Swapping side chains on a minibinder for NosL

The target is the nitrous oxide reductase accessory protein NosL, from Rhodocyclales.

Target sequence: MLEGGIAVAAERVPVEVGKEIRCPVCGMYPAQYPTWRAQLIFKDNQARVFDSPVDLFRFLLAMPMFDKGHSAEEVDAVFVTDFLKRNWIDGRKAFFVAGSDAKGPMRDANLPAFAERDAATAFAADRGGRVVGFSEVTRDLLRSLGGGTHHHH

Starting minibinder: MSNEEIARRLYDRLMNLAKYSKDPKSYKFVLNLAEFAFDFLKKHSSVSRSEFRRALNRYMLEFIDEYDDDEPYFESFREALKIIFDVFEEFKD

Co-folded model of the target and the binder:
């Protein structure tokens, strides 16, 4: 039941990650990666689960390549895992570290996520990279991660 | 199952997908993907199954960065991705 006019699922909670659920971007099993996994929930209550923040963003930024039935505007909630605490956090409010030496499930550069800016800043000071917010993760940033450590000559 | 048998199965299914391509961009993408699998193994004769799988995924993901509004191409990309997922699942140890 909606109360108070236009209601968004601000009270959405993360779905359980079943062992058989596969990431729609890379085909890995997010249940195997409890420090990296991410998810989104659409307004129609369907969920997609990812083995890492990079695959979450690839899906969000190029959704027609992965999911014919939805658009980015239909995404109701995003959850990522705090890299150190391993709990689900609101992905839209999270801080990510781009360009650190942390390797994700595909053994490539990735975006460790943190609930607190200070934790992200400390991680970047220790492991390299810079702190970015959700809206700052663009296609260009993702491209720079894949080859950004080395491929720009 | 050997990486060569996996690559042969991928090739067969991807060539079948290419047969039904609706446009030149989709056809070229699918054909190049099918050939990449064999080309990679020629250059990396002792690669593990996991390394081979990751290489195919990396190759696929390079094509996200060339995104246009092109539903026939998107459909071919989604079908190719499903083929990769299915073939590796069929040949798990």
């Amino acid at each position: 039941m909606l109360e108070g006019g236009i209601a968004v699922a601000a009270e959405r909670v993360p779905v359980e990650v079943g062992k058989e659920i596969r990431c729609p971007v890379c085909g890995m099993y997010p249940a195997q990666y409890p420090t990296w996994r991410a998810q989104l929930i659409f307004k129609d209550n369907q969920a997609r689960v990812f083995d890492s923040p990079v695959d979450l963003f690839r899906f969000l930024l190029a959704m027609p390549m992965f999911d014919k039935g939805h658009s980015a505007e239909e995404v109701d909630a995003v959850f990522v895992t705090d890299f150190l605490k391993r709990n689900w956090i609101d992905g839209r409010k999270a801080f990510f570290v781009a360009g650190s030496d942390a390797k994700g499930p595909m053994r490539d550069a990735n975006l460790p996520a943190f609930a607190e800016r200070d934790a992200a800043t400390a991680f970047a000071a220790d492991r390299g990279g810079r702190v970015v917010g959700f809206s700052e993760v663009t296609r260009d940033l993702l491209r720079s991660l894949g080859g950004g450590t080395h491929h720009h000559h | 199952m050997s990486n060569e048998e996996i690559a042969r199965r991928l090739y067969d299914r991807l060539m079948n997908l290419a047969k039904y391509s609706k446009d030149p961009k989709s056809y070229k993408f699918v054909l190049n993907l099918a050939e990449f699998a064999f080309d990679f193994l020629k250059k990396h004769s002792s690669v593990s199954r996991s390394e081979f799988r990751r290489a195919l995924n990396r190759y696929m993901l390079e094509f996200i960065d060339e995104y246009d509004d092109d539903e026939p191409y998107f459909e071919s990309f989604r079908e190719a991705l499903k083929i990769i997922f299915d073939v590796f699942e069929e040949f798990k140890d």

Every structure and binding outcome here is a computed prediction, not a measurement.

Problem: How does R78K/E89D compare with the starting design, our first parent?

Solution: It is a far poorer predicted binder, with no reliable placement on NosL. The parent's Arg78, on helix 4, hydrogen-bonds to the backbone of target Pro64 and lies against target Met65, Phe66 and Lys68. Binder Glu89 forms a salt bridge with target Arg22 and a hydrogen bond with target Tyr29. Both swaps keep the charge, so reach and geometry may matter.

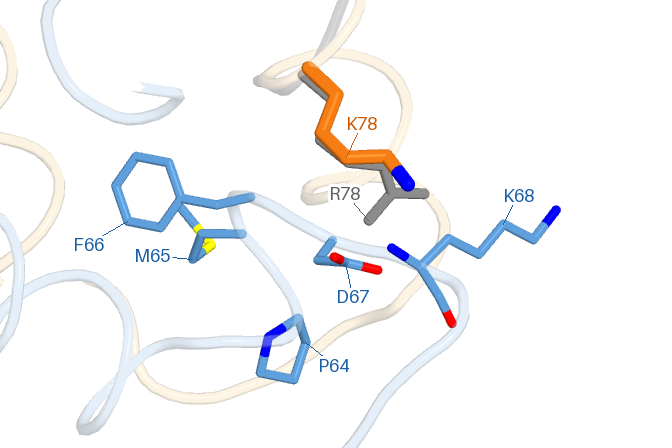
R78K overlaid on the parent's pose, with the old side chain gray, the new one orange and target residues Pro64 to Lys68 blue. Each close-up shows one of several predicted models, with close polar atoms joined by dashes; a bond that most other predictions lack is treated as absent in the text.

Problem: What does L81M/F85Y do on helix 4?

Solution: This mutant is a much poorer predicted binder, and its position is uncertain. In the parent, Leu81 touches target Phe66, while Phe85 covers target Arg22, Pro24, Cys26 and Gly27. A more flexible chain or an added hydroxyl could disturb that fit.

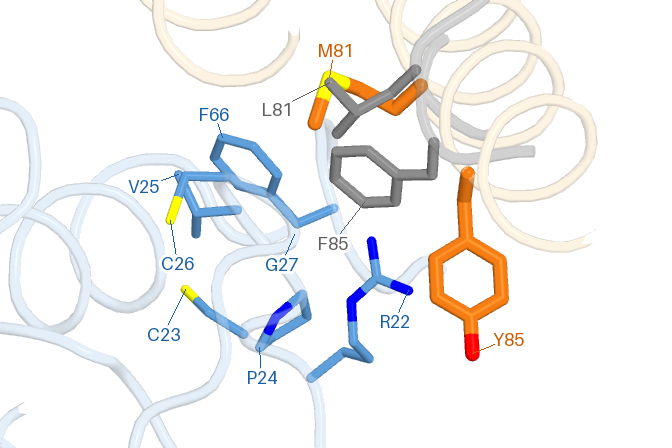
L81M/F85Y with target Arg22 to Gly27 and Phe66.

Problem: How does E71P/F74L fare?

Solution: The result is a far poorer predicted binder. Binder Leu74 meets target Pro64 and Met65 as phenylalanine did, and position 71 goes from grazing target Lys68 to grazing target Met65. However, binder Tyr73 loses target Met65, and binder Arg58 no longer nestles against target Asp108. Proline may strain helix 4, or leucine may fit badly.

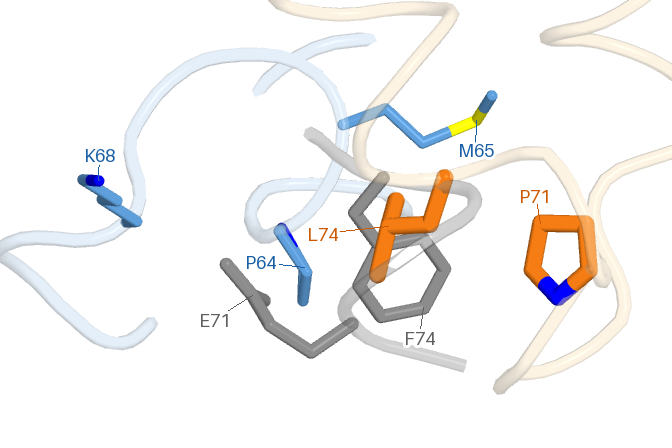
E71P/F74L with target Pro64, Met65 and Lys68.

Problem: What happens with R78M/F85M?

Solution: It makes a much poorer predicted binder, with no dependable bound arrangement. Methionine can neither donate the binder's Arg78 side-chain hydrogen bond nor supply its flat Phe85 ring. Either loss could be responsible.

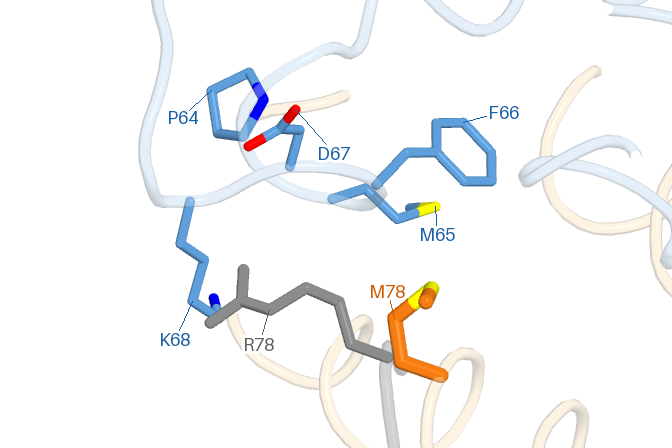
R78M with target Pro64 to Lys68.

Problem: And F63M/R78Q?

Solution: This too is a far poorer predicted binder that the model cannot place with confidence. The parent's Phe63, on helix 3, only brushes target Met65, so suspicion falls on binder position 78. Glutamine can donate hydrogen bonds, but it is shorter than arginine.

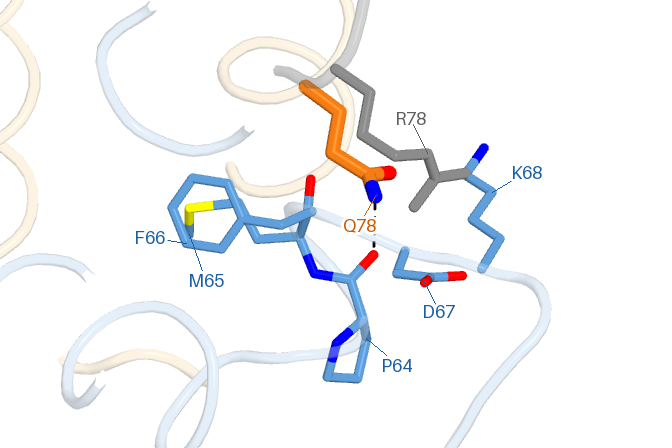
R78Q with target Pro64 to Lys68.

Problem: Where does F63H/F74A land?

Solution: It is a better predicted binder and becomes the parent. Binder His63 has no lasting target contact, and Ala74 keeps target Met65 but gives up Pro64. Binder Arg58 also loses its hydrogen bond to the target's Met106 backbone and its snug contact with Asp108. These losses do not explain the gain, though a small side chain at 74 might let helix 4 settle more comfortably.

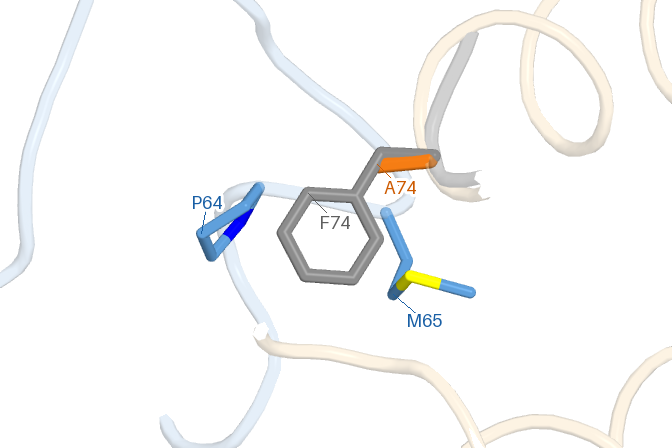
F74A with target Pro64 and Met65.

Problem: How does I64D/E75F compare with this parent?

Solution: The mutant is a far poorer predicted binder, with no trustworthy pose. The parent's Ile64, in the loop after helix 3, rests against target Phe66, and aspartate is probably ill suited to that greasy neighbor. Binder Glu75 has no regular target contact, but its swap could contribute too.

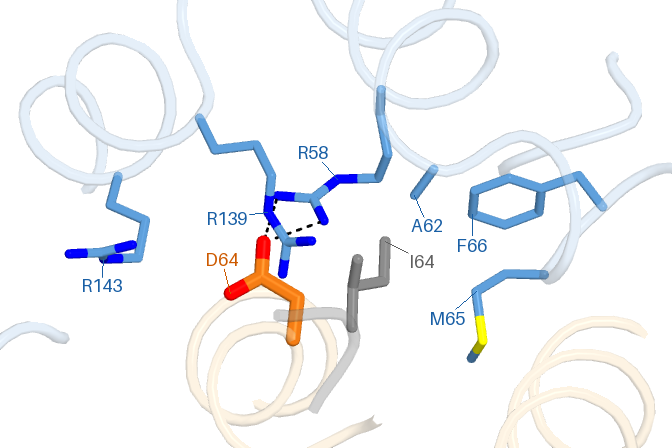
I64D with target Arg58, Ala62, Met65, Phe66, Arg139 and Arg143.

Problem: What about I64L/F77Y?

Solution: This is a comparable predicted binder, so the parent stays. Binder Leu64 extends beyond target Phe66 to Arg58, Ala62 and Met65, and binder Tyr77 keeps the contacts with target Met65 and Phe66. Meanwhile, binder Asn57 loses its hydrogen bond to the target's Val25 backbone, and binder Leu61 loses target Phe66. Gains and losses may cancel.

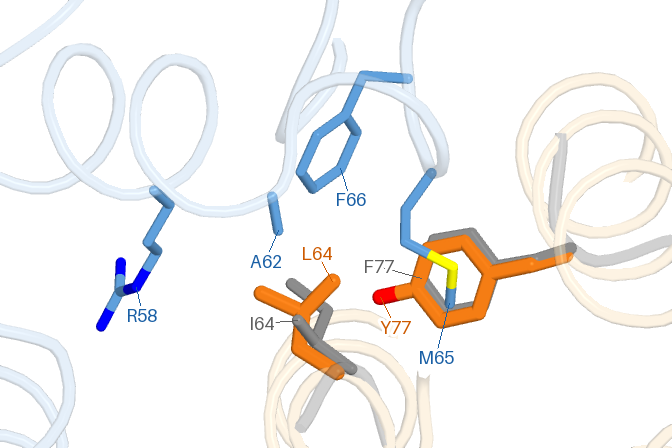
I64L/F77Y with target Arg58, Ala62, Met65 and Phe66.

Problem: What comes of R53K/E75W?

Solution: Out comes a much poorer predicted binder. The parent's Arg53, on helix 3, hydrogen-bonds to the backbone of target Cys26 and Gly27. Lys53 loses those bonds yet still holds a positive charge near target Arg22, and binder Phe85 gains contact with that arginine. Binder Trp75 finds no steady partner, though a bulky aromatic there could affect the binder's own structure.

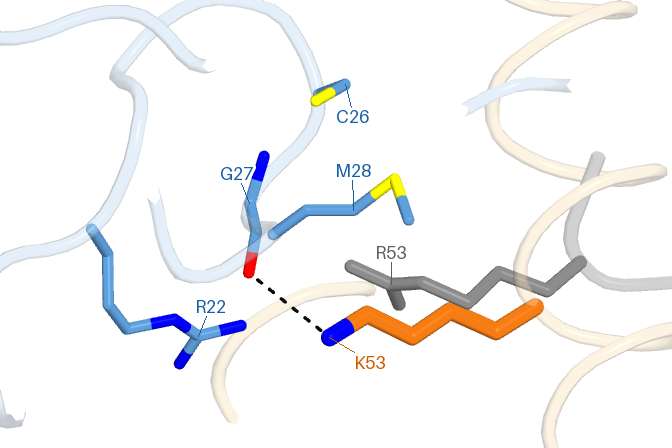
R53K with target Arg22, Cys26, Gly27 and Met28.

Problem: How does E62A/L81F do?

Solution: It is a far poorer predicted binder. Binder Phe81 keeps target Phe66 and adds Val25, while Ala62 gives up faint contact with target Thr149 and His150. But binder Arg53 and Asn57 lose hydrogen bonds to the target's Cys26 and Val25 backbone, respectively, and binder Phe85 leaves target Pro24. The larger ring may nudge this target loop away.

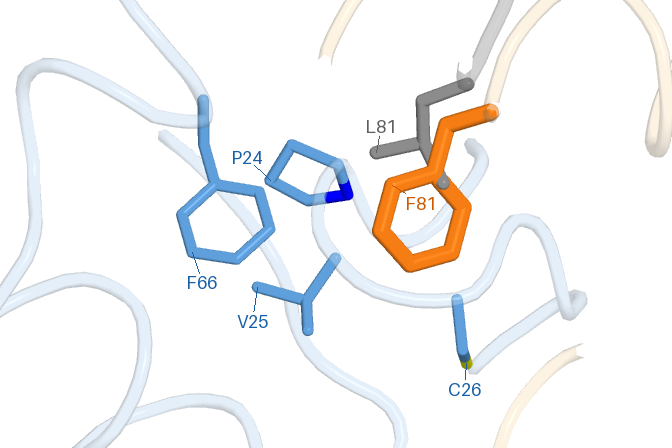
L81F with target Pro24, Val25, Cys26 and Phe66.

Problem: What is the effect of R78H/E89D?

Solution: The pair gives a much poorer predicted binder. Binder His78 still touches target Phe66 and Lys68, but loses Met65, Asp67 and the hydrogen bond to Pro64. Binder Asp89 retains the salt bridge to target Arg22 but misses target Tyr29. Both replacements seem too short for the full job.

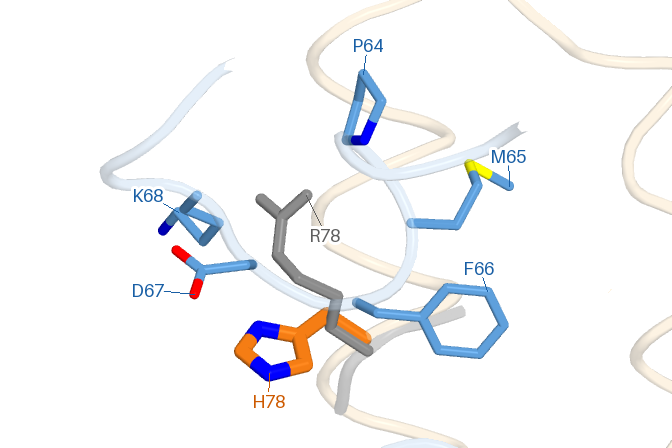
R78H with target Pro64 to Lys68.

Problem: How does R54E/E89Y turn out?

Solution: It is a poorer predicted binder. On helix 3, Glu54 turns a like-charge encounter with target Arg107 into a salt bridge. Binder Tyr89, though, trades the salt bridge to target Arg22 and the bond to Tyr29 for a hydrogen bond to the target's Gly27 backbone, and binder Phe85 loses target Pro24. Those losses may outweigh the new charge pair.

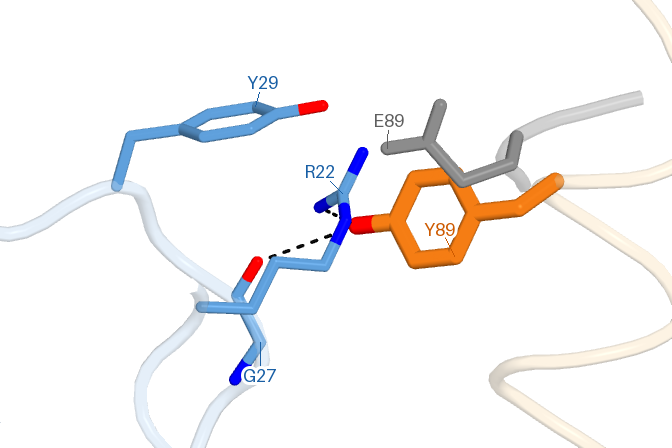
E89Y with target Arg22, Gly27 and Tyr29.

Problem: What does S2T/A74L do?

Solution: This mutant is a far poorer predicted binder. Binder position 2 makes no consistent target contact either way. Leu74 touches target Pro64 as well as Met65, but binder Tyr73 loses target Met65, as in the earlier Leu74 mutant. The original phenylalanine allowed that contact, so leucine's branched shape may matter more than its size.

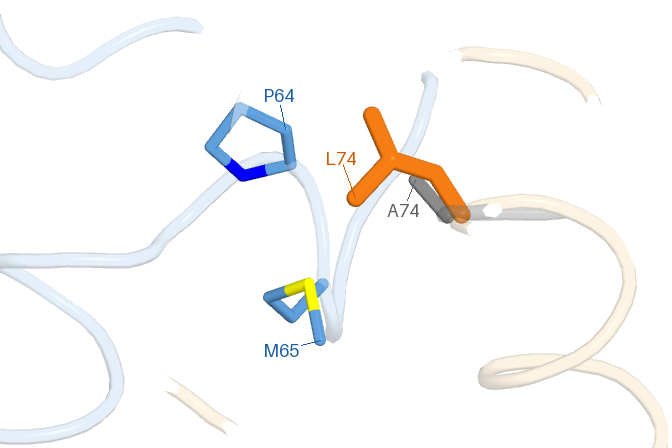
A74L with target Pro64 and Met65.

Problem: How does S21V/D68P, in the binder's loops, compare?

Solution: We get a better predicted binder, which takes over as parent. Binder position 21 has no stable target contact before or after, and Pro68 just skims target Met65 and Arg139, where aspartate had no steady partner. Binder Ile64 gains target Ala62 and Met65, and binder Ala74 gains target Pro64. Proline may stiffen the loop in a helpful shape, though its effect is not isolated.

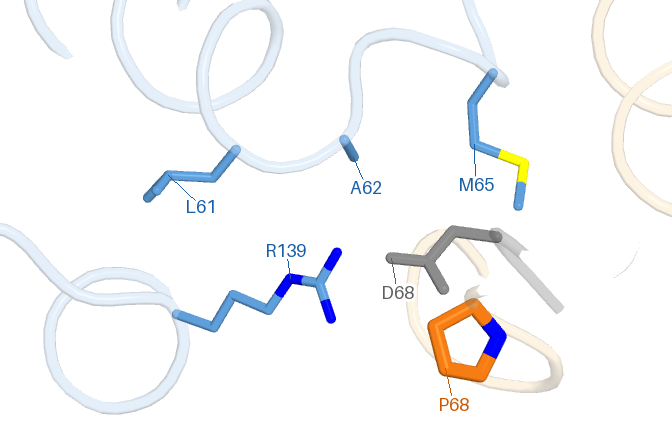
D68P with target Leu61, Ala62, Met65 and Arg139.

Problem: What happens with S50L/R53A on helix 3?

Solution: The mutant is about as good a predicted binder as the parent, which stays. Binder Ala53 gives up the bonds to the target's Cys26 and Gly27 backbone, but also removes a like charge near target Arg22. Binder Leu50 reaches target Met28, a contact serine lacked. These changes may balance, so the binder's Arg53 does not look indispensable.

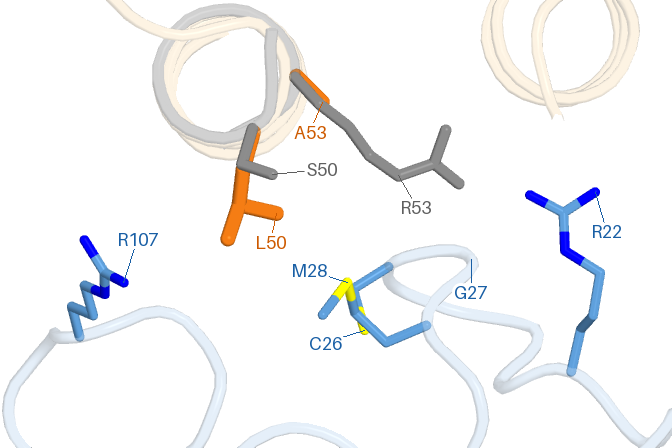
S50L/R53A with target Arg22, Cys26, Gly27, Met28 and Arg107.

The best predicted binder overall carries S21V/F63H/D68P/F74A: MSNEEIARRLYDRLMNLAKYVKDPKSYKFVLNLAEFAFDFLKKHSSVSRSEFRRALNRYMLEHIDEYPDDEPYAESFREALKIIFDVFEEFKD

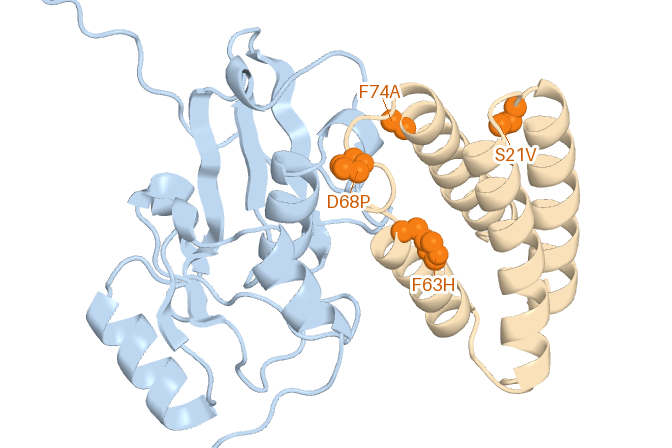
The final complex, with the target pale blue, the binder pale orange and side chains that differ from the start as orange spheres.

What does NosL want? Since every swap came with a partner, single-position lessons are inferences. The predictions favor nonpolar cover for target Met65 and Phe66, supplied by binder Ile64, Tyr73, Ala74, Phe77 and Leu81, with Leu64 and Tyr77 tolerated together. They favor arginine at binder position 78, bonded to the target's Pro64 backbone. At the target's Arg22 to Tyr29 loop, they favor the binder's Phe85 ring and the charge and reach of its Glu89.

In the final model, binder Arg53 and Asn57 hydrogen-bond to that loop's backbone, and binder Lys92 to target Tyr29. Binder Arg58 pairs with target Asp108, and binder Asp65 with target Arg139 and Arg143. Of these binder positions, only 53 was varied.

On the binder, the predictions favor keeping Ala74 with His63 and Pro68 with Val21. They argue against replacing Arg78, Leu81, Phe85 or Glu89, even conservatively, and against aspartate at 64, proline at 71, leucine at 74 or large aromatics at 75.